Target, VAC14 homolog from flowering plants (Mesangiospermae): MADALSVIPAAVLRNLSDKLYEKRKNAALEVEGIVKQLAAAGDHDKITAVIKLLTTEFTYSPQSNHRKGGLIGLAAATVGLTTEAAQHLEVSFCI

Starting binder, a 113-residue nanobody (VHH): QVQLQESGGGLVQAGGSLRLSCAASGNEDDLFLMGWYRQAPGKEREFVAAIFKSGSPAYADSVKGRFTISRDNAKNTVYLQMNSLKPEDTAVYYCASIMYDYWGQGTQVTVSS

In silico complex, binder last:
């Protein structure tokens, strides 16, 4: 838990839970970037802590805005984690 | 808006205990992640502990096993039980609503040898 709080700025956590979709979206992009950097550094413990934070404290929260923040944050984290695999996929338009 | 009021600070001998309280008022969404920071003279403010509305805690390594953070959501009050106090724990302790940058006035904790 403390590991996730050390890598995600408090302002990003606040904006993930904002009533305005644009703030939630921009915060989710910041989460994607953070997870991508952690994946590139091989810091699996911090990635696990981020996923646990977004799941247990946001997505499963009884408060609606925190649930929305958890869902978009987890989607962004998934994109950040799978960027390496997606970048290794060769998509050819030479057909 | 959030108002935070700390209490329970004071002078205690090394090895002693104190319990800090933080009475919070305001929008419940702004109380989602609460915590304690401390600042010793000549040092930067440092993280001590945090607690989510769920009751899930987080601790700085320097206080793990000695400090326990808890909250009473019905009273909107956060507690910091500080055991086995050391002179290096001497600081002004601040309650915070971490996601929204609300801070209390601070309460002095002094641990004498």
């Amino acid at each position: 838990m403390a590991d996730a709080l050390s890598v995600i700025p408090a302002a990003v956590l606040r904006n993930l839970s904002d009533k305005l979709y644009e703030k939630r979206k921009n915060a989710a992009l910041e989460v994607e970037g953070i997870v991508k950097q952690l994946a590139a550094a091989g810091d699996h413990d911090k990635i696990t802590a981020v996923i646990k934070l977004l799941t247990t404290e946001f997505t499963y929260s009884p408060q609606s805005n925190h649930r929305k923040g958890g869902l978009i944050g987890l989607a962004a984290a998934t994109v950040g984690l799978t960027t390496e695999a997606a970048q290794h996929l060769e998509v050819s338009f030479c057909i | 808006q959030v108002q935070l009021q700390e209490s329970g600070g004071g002078l205690v001998q090394a090895g002693g205990s104190l319990r800090l309280s933080c009475a919070a008022s305001g929008n419940e969404d702004d109380l989602f992640l609460m915590g304690w920071y401390r600042q010793a003279p000549g040092k930067e403010r440092e993280f001590v502990a945090a607690i989510f509305k769920s009751g899930s805690p987080a601790y700085a390594d320097s206080v793990k096993g000695r400090f326990t953070i808890s909250r009473d959501n019905a009273k909107n009050t956060v507690y910091l039980q500080m055991n086995s106090l050391k002179p290096e724990d001497t600081a002004v302790y601040y309650c915070a609503s971490i996601m929204y940058d609300y801070w209390g006035q601070g309460t002095q904790v002094t641990v004498s040898s």

The site comprises helical residues of the target, including A2, L5, L13, R14, L53, E57, F58 and H66, with M1 and the S61–Q63 stretch in loops. The nanobody meets it with all three complementarity-determining regions (CDRs). Residues are numbered sequentially along each chain, not by an antibody scheme. All structures are modeled, and every effect on binding is a prediction drawn from them, not a measurement. Each design mutates the reference, the best binder so far, which is initially the starting sequence.

## Design 1: F32→N

Carrying F32→N in CDR1, the binder is predicted to bind worse than the reference. The F32 ring rests against target E57, F58 and H66, whereas the mutant cannot be placed reliably on the target. A small polar amide is probably a poor substitute beside two target rings.

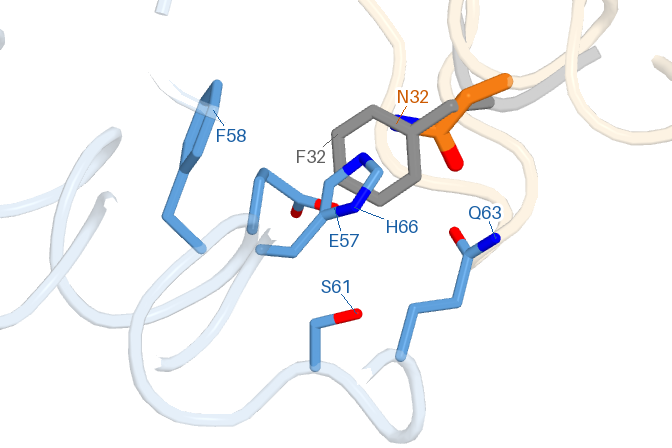
F32→N near target E57, F58 and H66, with the old side chain gray, the new one orange and target residues blue. Here and below, any dashes link polar atoms that lie close in one sampled model; the text counts only contacts that most of the models share.

## Design 2: F32→I and Y100→F

Per the model, F32→I with Y100→F probably lowers affinity sharply. No dependable complex emerges. Isoleucine is hydrophobic but lacks the flat face that F32 offers target F58 and H66, while phenylalanine removes the hydroxyl from Y100, which lies against target R14 in CDR3. Either mutation could be responsible.

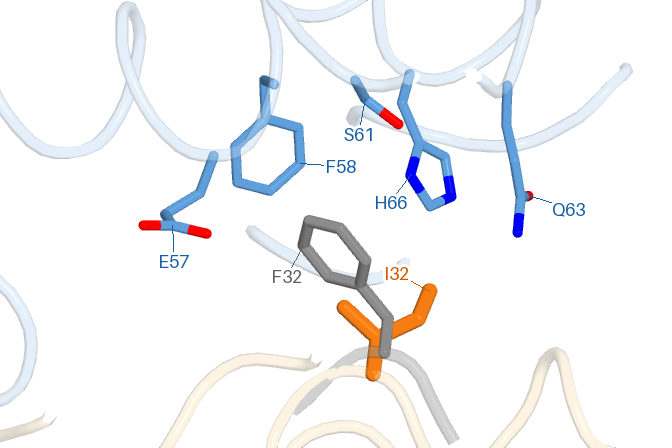
F32→I with target E57, F58 and H66.

## Design 3: M99→F

With M99→F in place, the binder is expected to underperform the reference by a wide margin. In CDR3, M99 fits against target L13, R14 and F58, and a backbone hydrogen bond links it to R14. The mutant's binding mode is uncertain. A rigid ring may not fit where flexible methionine does.

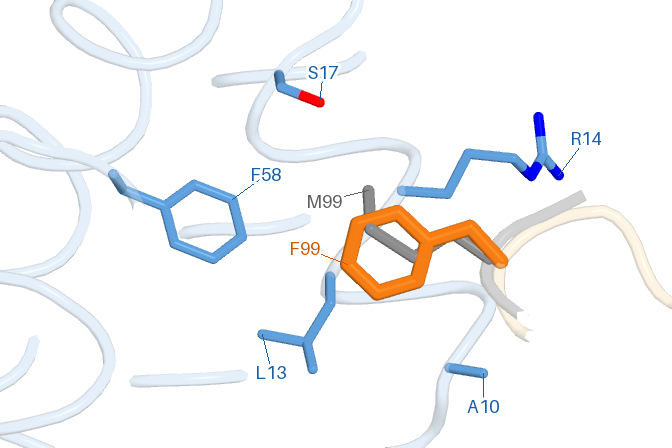
M99→F with target L13, R14 and F58.

## Design 4: A50→V and K53→Y

The CDR2 pair A50→V and K53→Y is best read as a major downgrade to predicted binding. A50 only grazes target L5, as K53 does target Q63, yet the mutant finds no well-defined position. Added bulk may disturb the loop, but these faint contacts do not reveal which mutation matters.

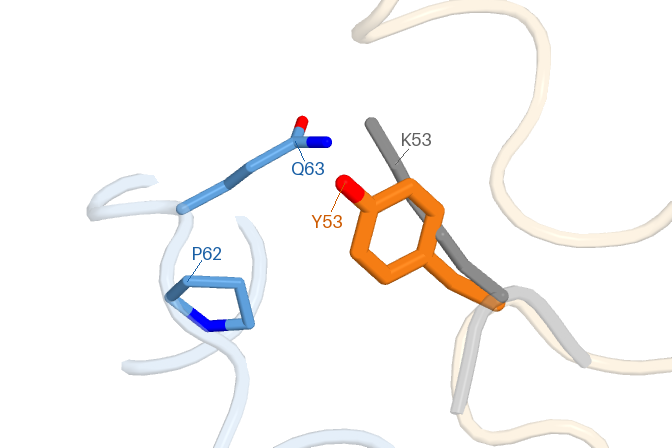
K53→Y with target P62 and Q63.

## Design 5: A50→S

In terms of modeled binding, A50→S makes the binder inferior to the reference. Serine brushes target L5 just as alanine does. Nearby, binder F52 gains contact with L5, while binder A58 loses target M1. The hydroxyl may shift CDR2 unfavorably in these nonpolar surroundings.

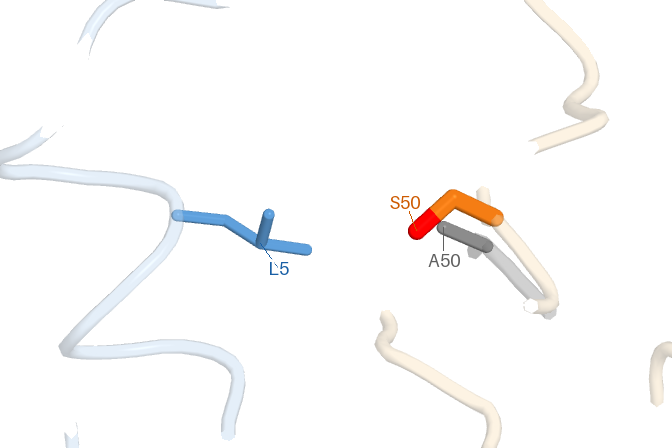
A50→S with target L5.

## Design 6: S56→T

Relative to the reference, S56→T in CDR2 leaves the predicted interaction neither stronger nor weaker. Threonine preserves the hydrogen bond to target E57 and also leans against that residue. The shared hydroxyl seems to matter more than the extra methyl group, and S56 is retained.

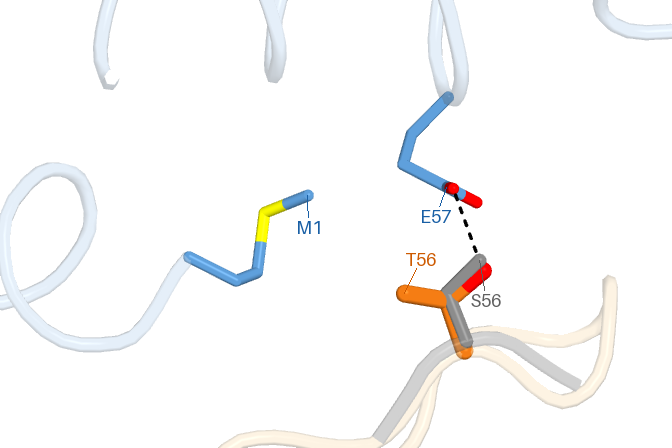
S56→T with target M1 and E57.

## Design 7: A58→M and Y100→H

Carrying A58→M and Y100→H, the binder is computed to bind far worse than the reference. In CDR2, A58 nestles against target M1 and A2, while Y100 adjoins target R14. The mutant has no trustworthy docked arrangement. Methionine may crowd the target's N-terminus, or histidine may partner arginine less well; this design cannot separate the two.

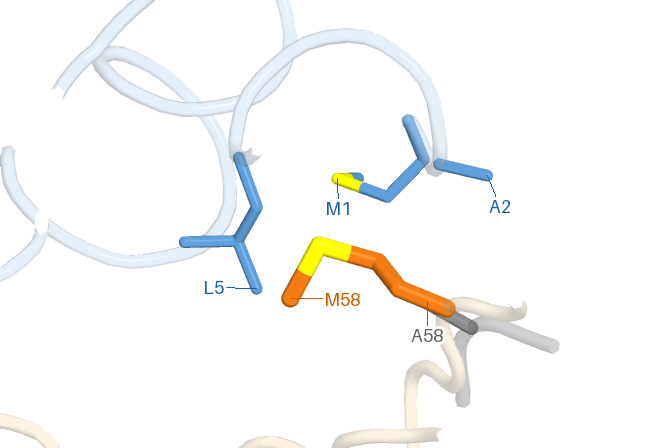
A58→M with target M1, A2 and L5.

## Design 8: K53→F

Per the model, K53→F probably does not alter affinity. Lysine's marginal contact with target Q63 gives way to a ring lying against target P62, with no evident benefit, so K53 stays. Tolerance of a ring here casts suspicion on A50→V in design 4, although tyrosine itself is not tested alone.

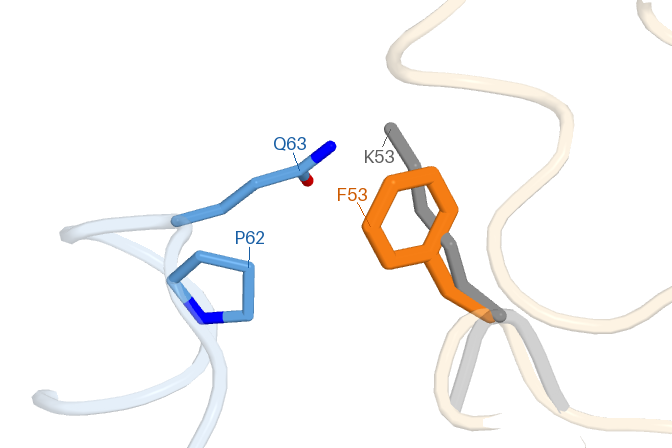
K53→F with target P62 and Q63.

## Design 9: M99→S

With M99→S in place, the modeled binder appears to fall far short of the reference. Its placement becomes unreliable, and serine is too short and polar to cover target L13, R14 and F58 as methionine does. Together with design 3, this suggests a need for both nonpolar reach and flexibility.

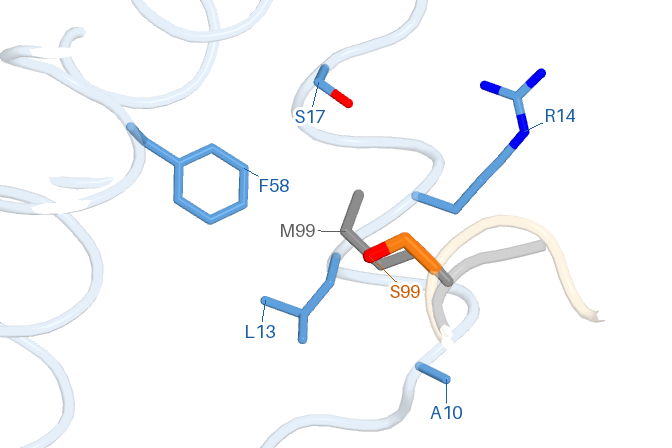
M99→S with target L13, R14 and F58.

## Design 10: Y59→L

Y59→L in CDR2 counts as an upgrade to predicted binding. Tyrosine and leucine both make only glancing contact with target A2, so the contacts do not explain the gain. An indirect effect on the loop is possible. This design becomes the reference.

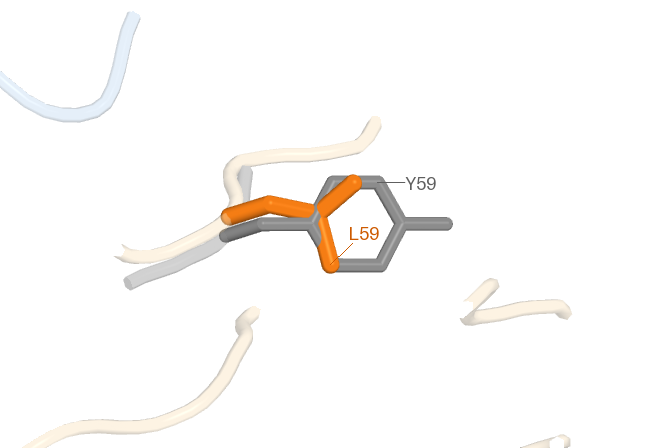
Y59→L, with no target residue near enough to be drawn.

## Design 11: D101→E

In terms of modeled binding, D101→E in CDR3 makes the binder superior to the reference. Aspartate has no persistent contact with the target, whereas glutamate forms a salt bridge with target R14 and rests against target A10. One more methylene apparently brings the same negative charge within reach of the arginine. The reference now carries L59 and E101.

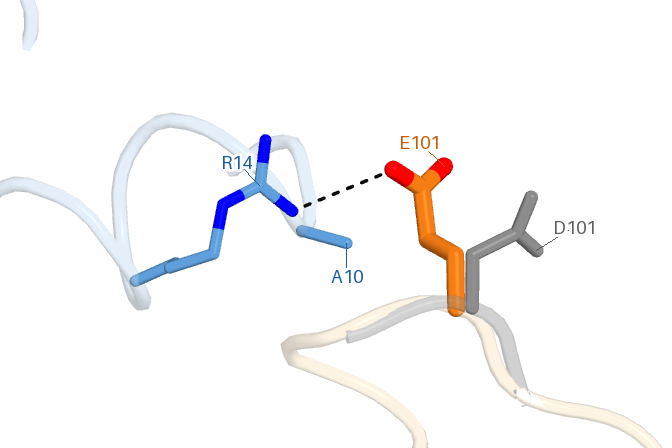
D101→E with target A10 and R14.

## Design 12: A58→F

Relative to the reference, A58→F makes the predicted interaction much weaker. The new ring touches target M1 but loses A2. Binder F52 also parts from M1, and binder E101 from target A10. Binder M99 regains a lapsed contact with target F58, evidently without compensating. The bulky ring probably pushes the binder out of register.

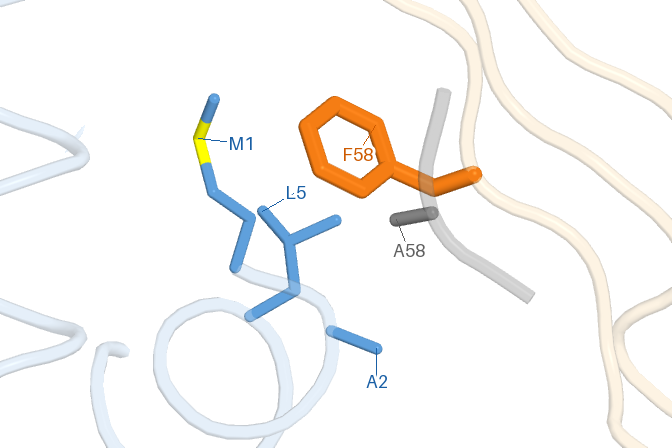
Binder A58→F with target M1, A2 and L5.

## Design 13: S56→T

Carrying S56→T, now alongside L59 and E101, the binder is expected to bind like the reference. Threonine again keeps the hydrogen bond and adds side-chain contact with target E57, and binder F47 now meets target L5. The additional contacts bring no clear advantage, and serine remains.

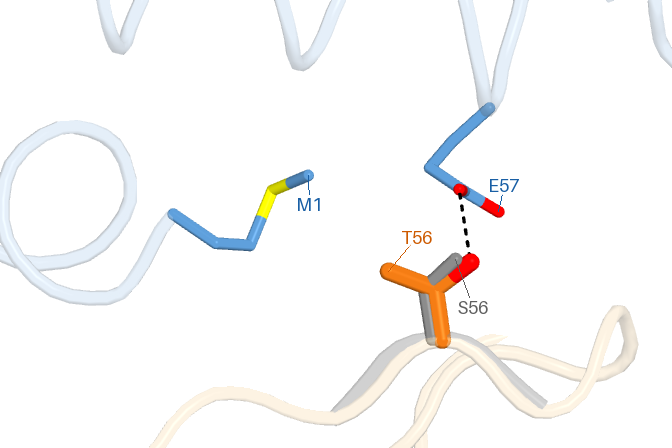
S56→T with target M1 and E57.

## Design 14: F52→P

Per the model, F52→P in CDR2 probably lowers affinity greatly. F52 spans target M1, L53 and E57, and without it the complex is poorly defined. Proline removes the aromatic surface and constrains the backbone, which may also misplace the neighboring binder serines that bond to E57.

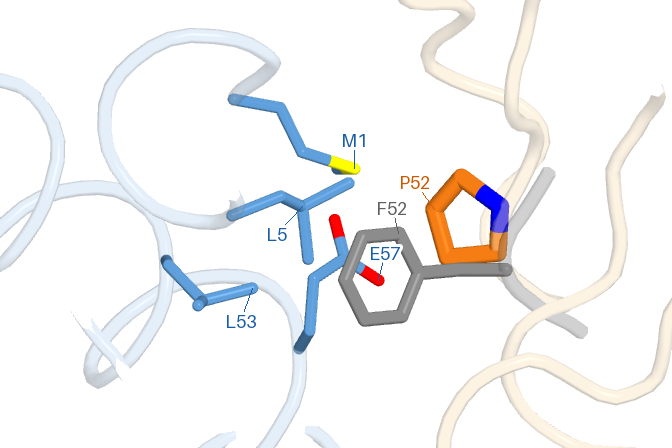
F52→P with target M1, L5, L53 and E57.

## Design 15: D29→Q

With D29→Q in CDR1, the binder appears to match the reference in predicted binding. Aspartate hydrogen-bonds to target Q63, whereas glutamine reaches the backbone of target S17. Trading one polar contact for another seems to be an even exchange, and D29 is kept.

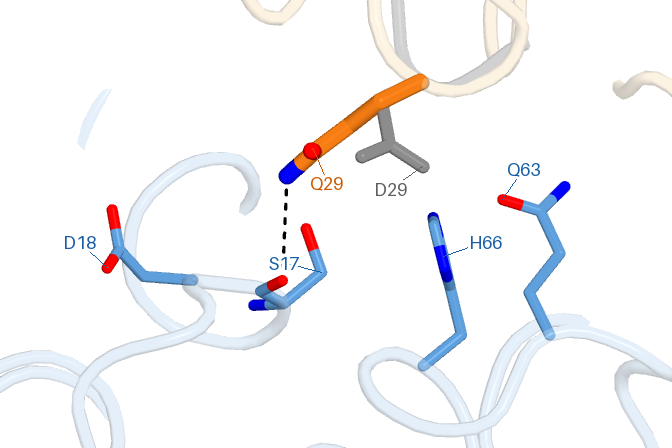
D29→Q with target S17, Q63 and H66.

## Design 16: E28→Y and D30→E

The CDR1 pair E28→Y and D30→E amounts to an upgrade to predicted binding. E28 scarcely reaches target Q63, but tyrosine lies against it, and binder D29 moves its hydrogen bond from Q63 to target H66. Position 30 has no lasting target contact before or after. The new ring is a plausible source of the gain, though neither mutation is tested alone. Both enter the reference.

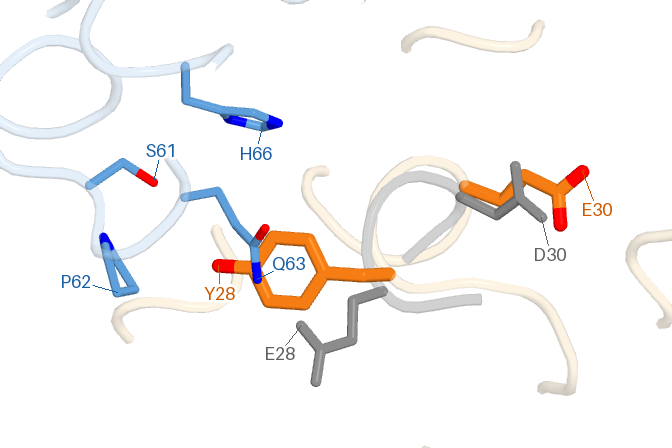
E28→Y and D30→E with target S61, P62, Q63 and H66.

## Design 17: L59→F

In terms of modeled binding, L59→F leaves the binder on par with the reference. Both side chains only skim target A2, and L59 stays. Since a ring is tolerated, the gain in design 10 may reflect loss of the tyrosine hydroxyl more than reduced size, though the contacts offer no confirmation.

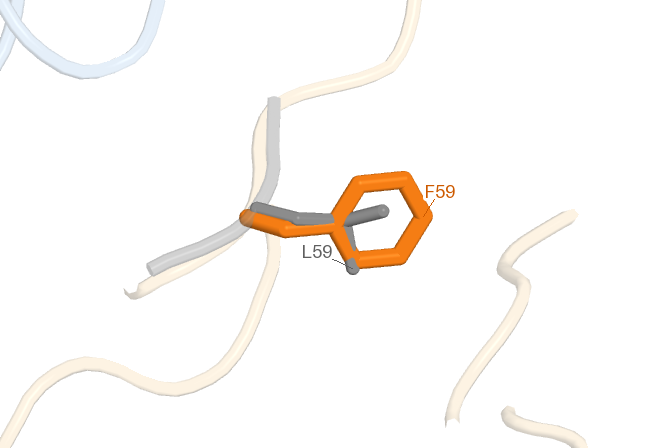
L59→F, with no target residue near enough to be drawn.

## Design 18: A58→E

Relative to the reference, A58→E makes the computed interaction far weaker. Glutamate hydrogen-bonds to the backbone of target M1 and A2 and lies against M1 and L5, but binder F52 loses M1. As with phenylalanine here, a larger side chain seems to disrupt the fit, and the new hydrogen bonds do not offset this.

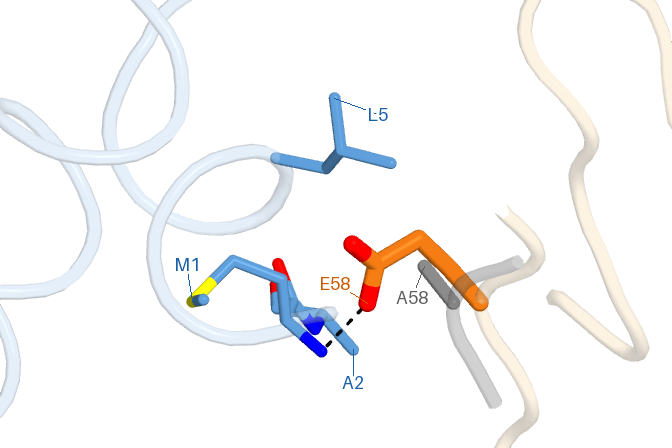
A58→E with target M1, A2 and L5.

## Final design and site preferences

The best binder overall is design 16, which carries E28→Y, D30→E, Y59→L and D101→E. It is predicted to bind far better than the starting nanobody, and its interface is modeled with confidence.

Final sequence: QVQLQESGGGLVQAGGSLRLSCAASGNYDELFLMGWYRQAPGKEREFVAAIFKSGSPALADSVKGRFTISRDNAKNTVYLQMNSLKPEDTAVYYCASIMYEYWGQGTQVTVSS

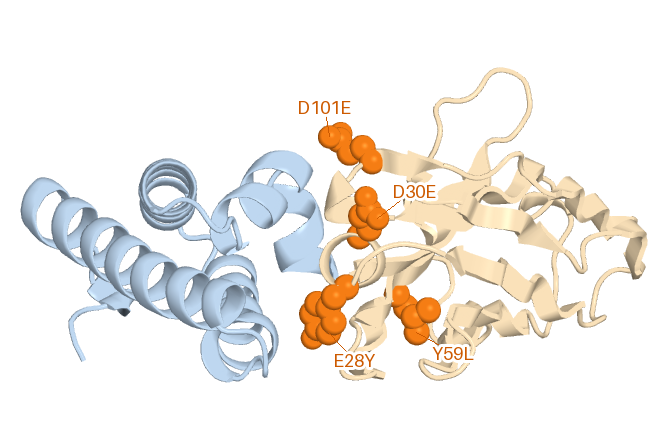
The final complex, with the target pale blue, the binder pale orange and side chains that differ from the start as orange spheres.

The predictions favor a hydrophobic core of binder F32 against target E57, F58 and H66, binder F52 against target M1, L53 and E57, and flexible M99 against target L13 and R14. Around it, binder S54 and S56 supply hydroxyls to target E57, with threonine equally acceptable at 56. Target R14 is best served by glutamate at binder position 101, together with Y100, although that tyrosine is only ever replaced alongside another mutation.

At the periphery, the models favor Y28 beside target Q63, in combination with E30, and leucine or phenylalanine at binder position 59. They also accept glutamine at 29 and phenylalanine at 53. They disfavor replacing the core residues, putting serine in place of A50, and enlarging A58, where a small side chain appears to fit the target's N-terminus best even when a larger one offers new hydrogen bonds.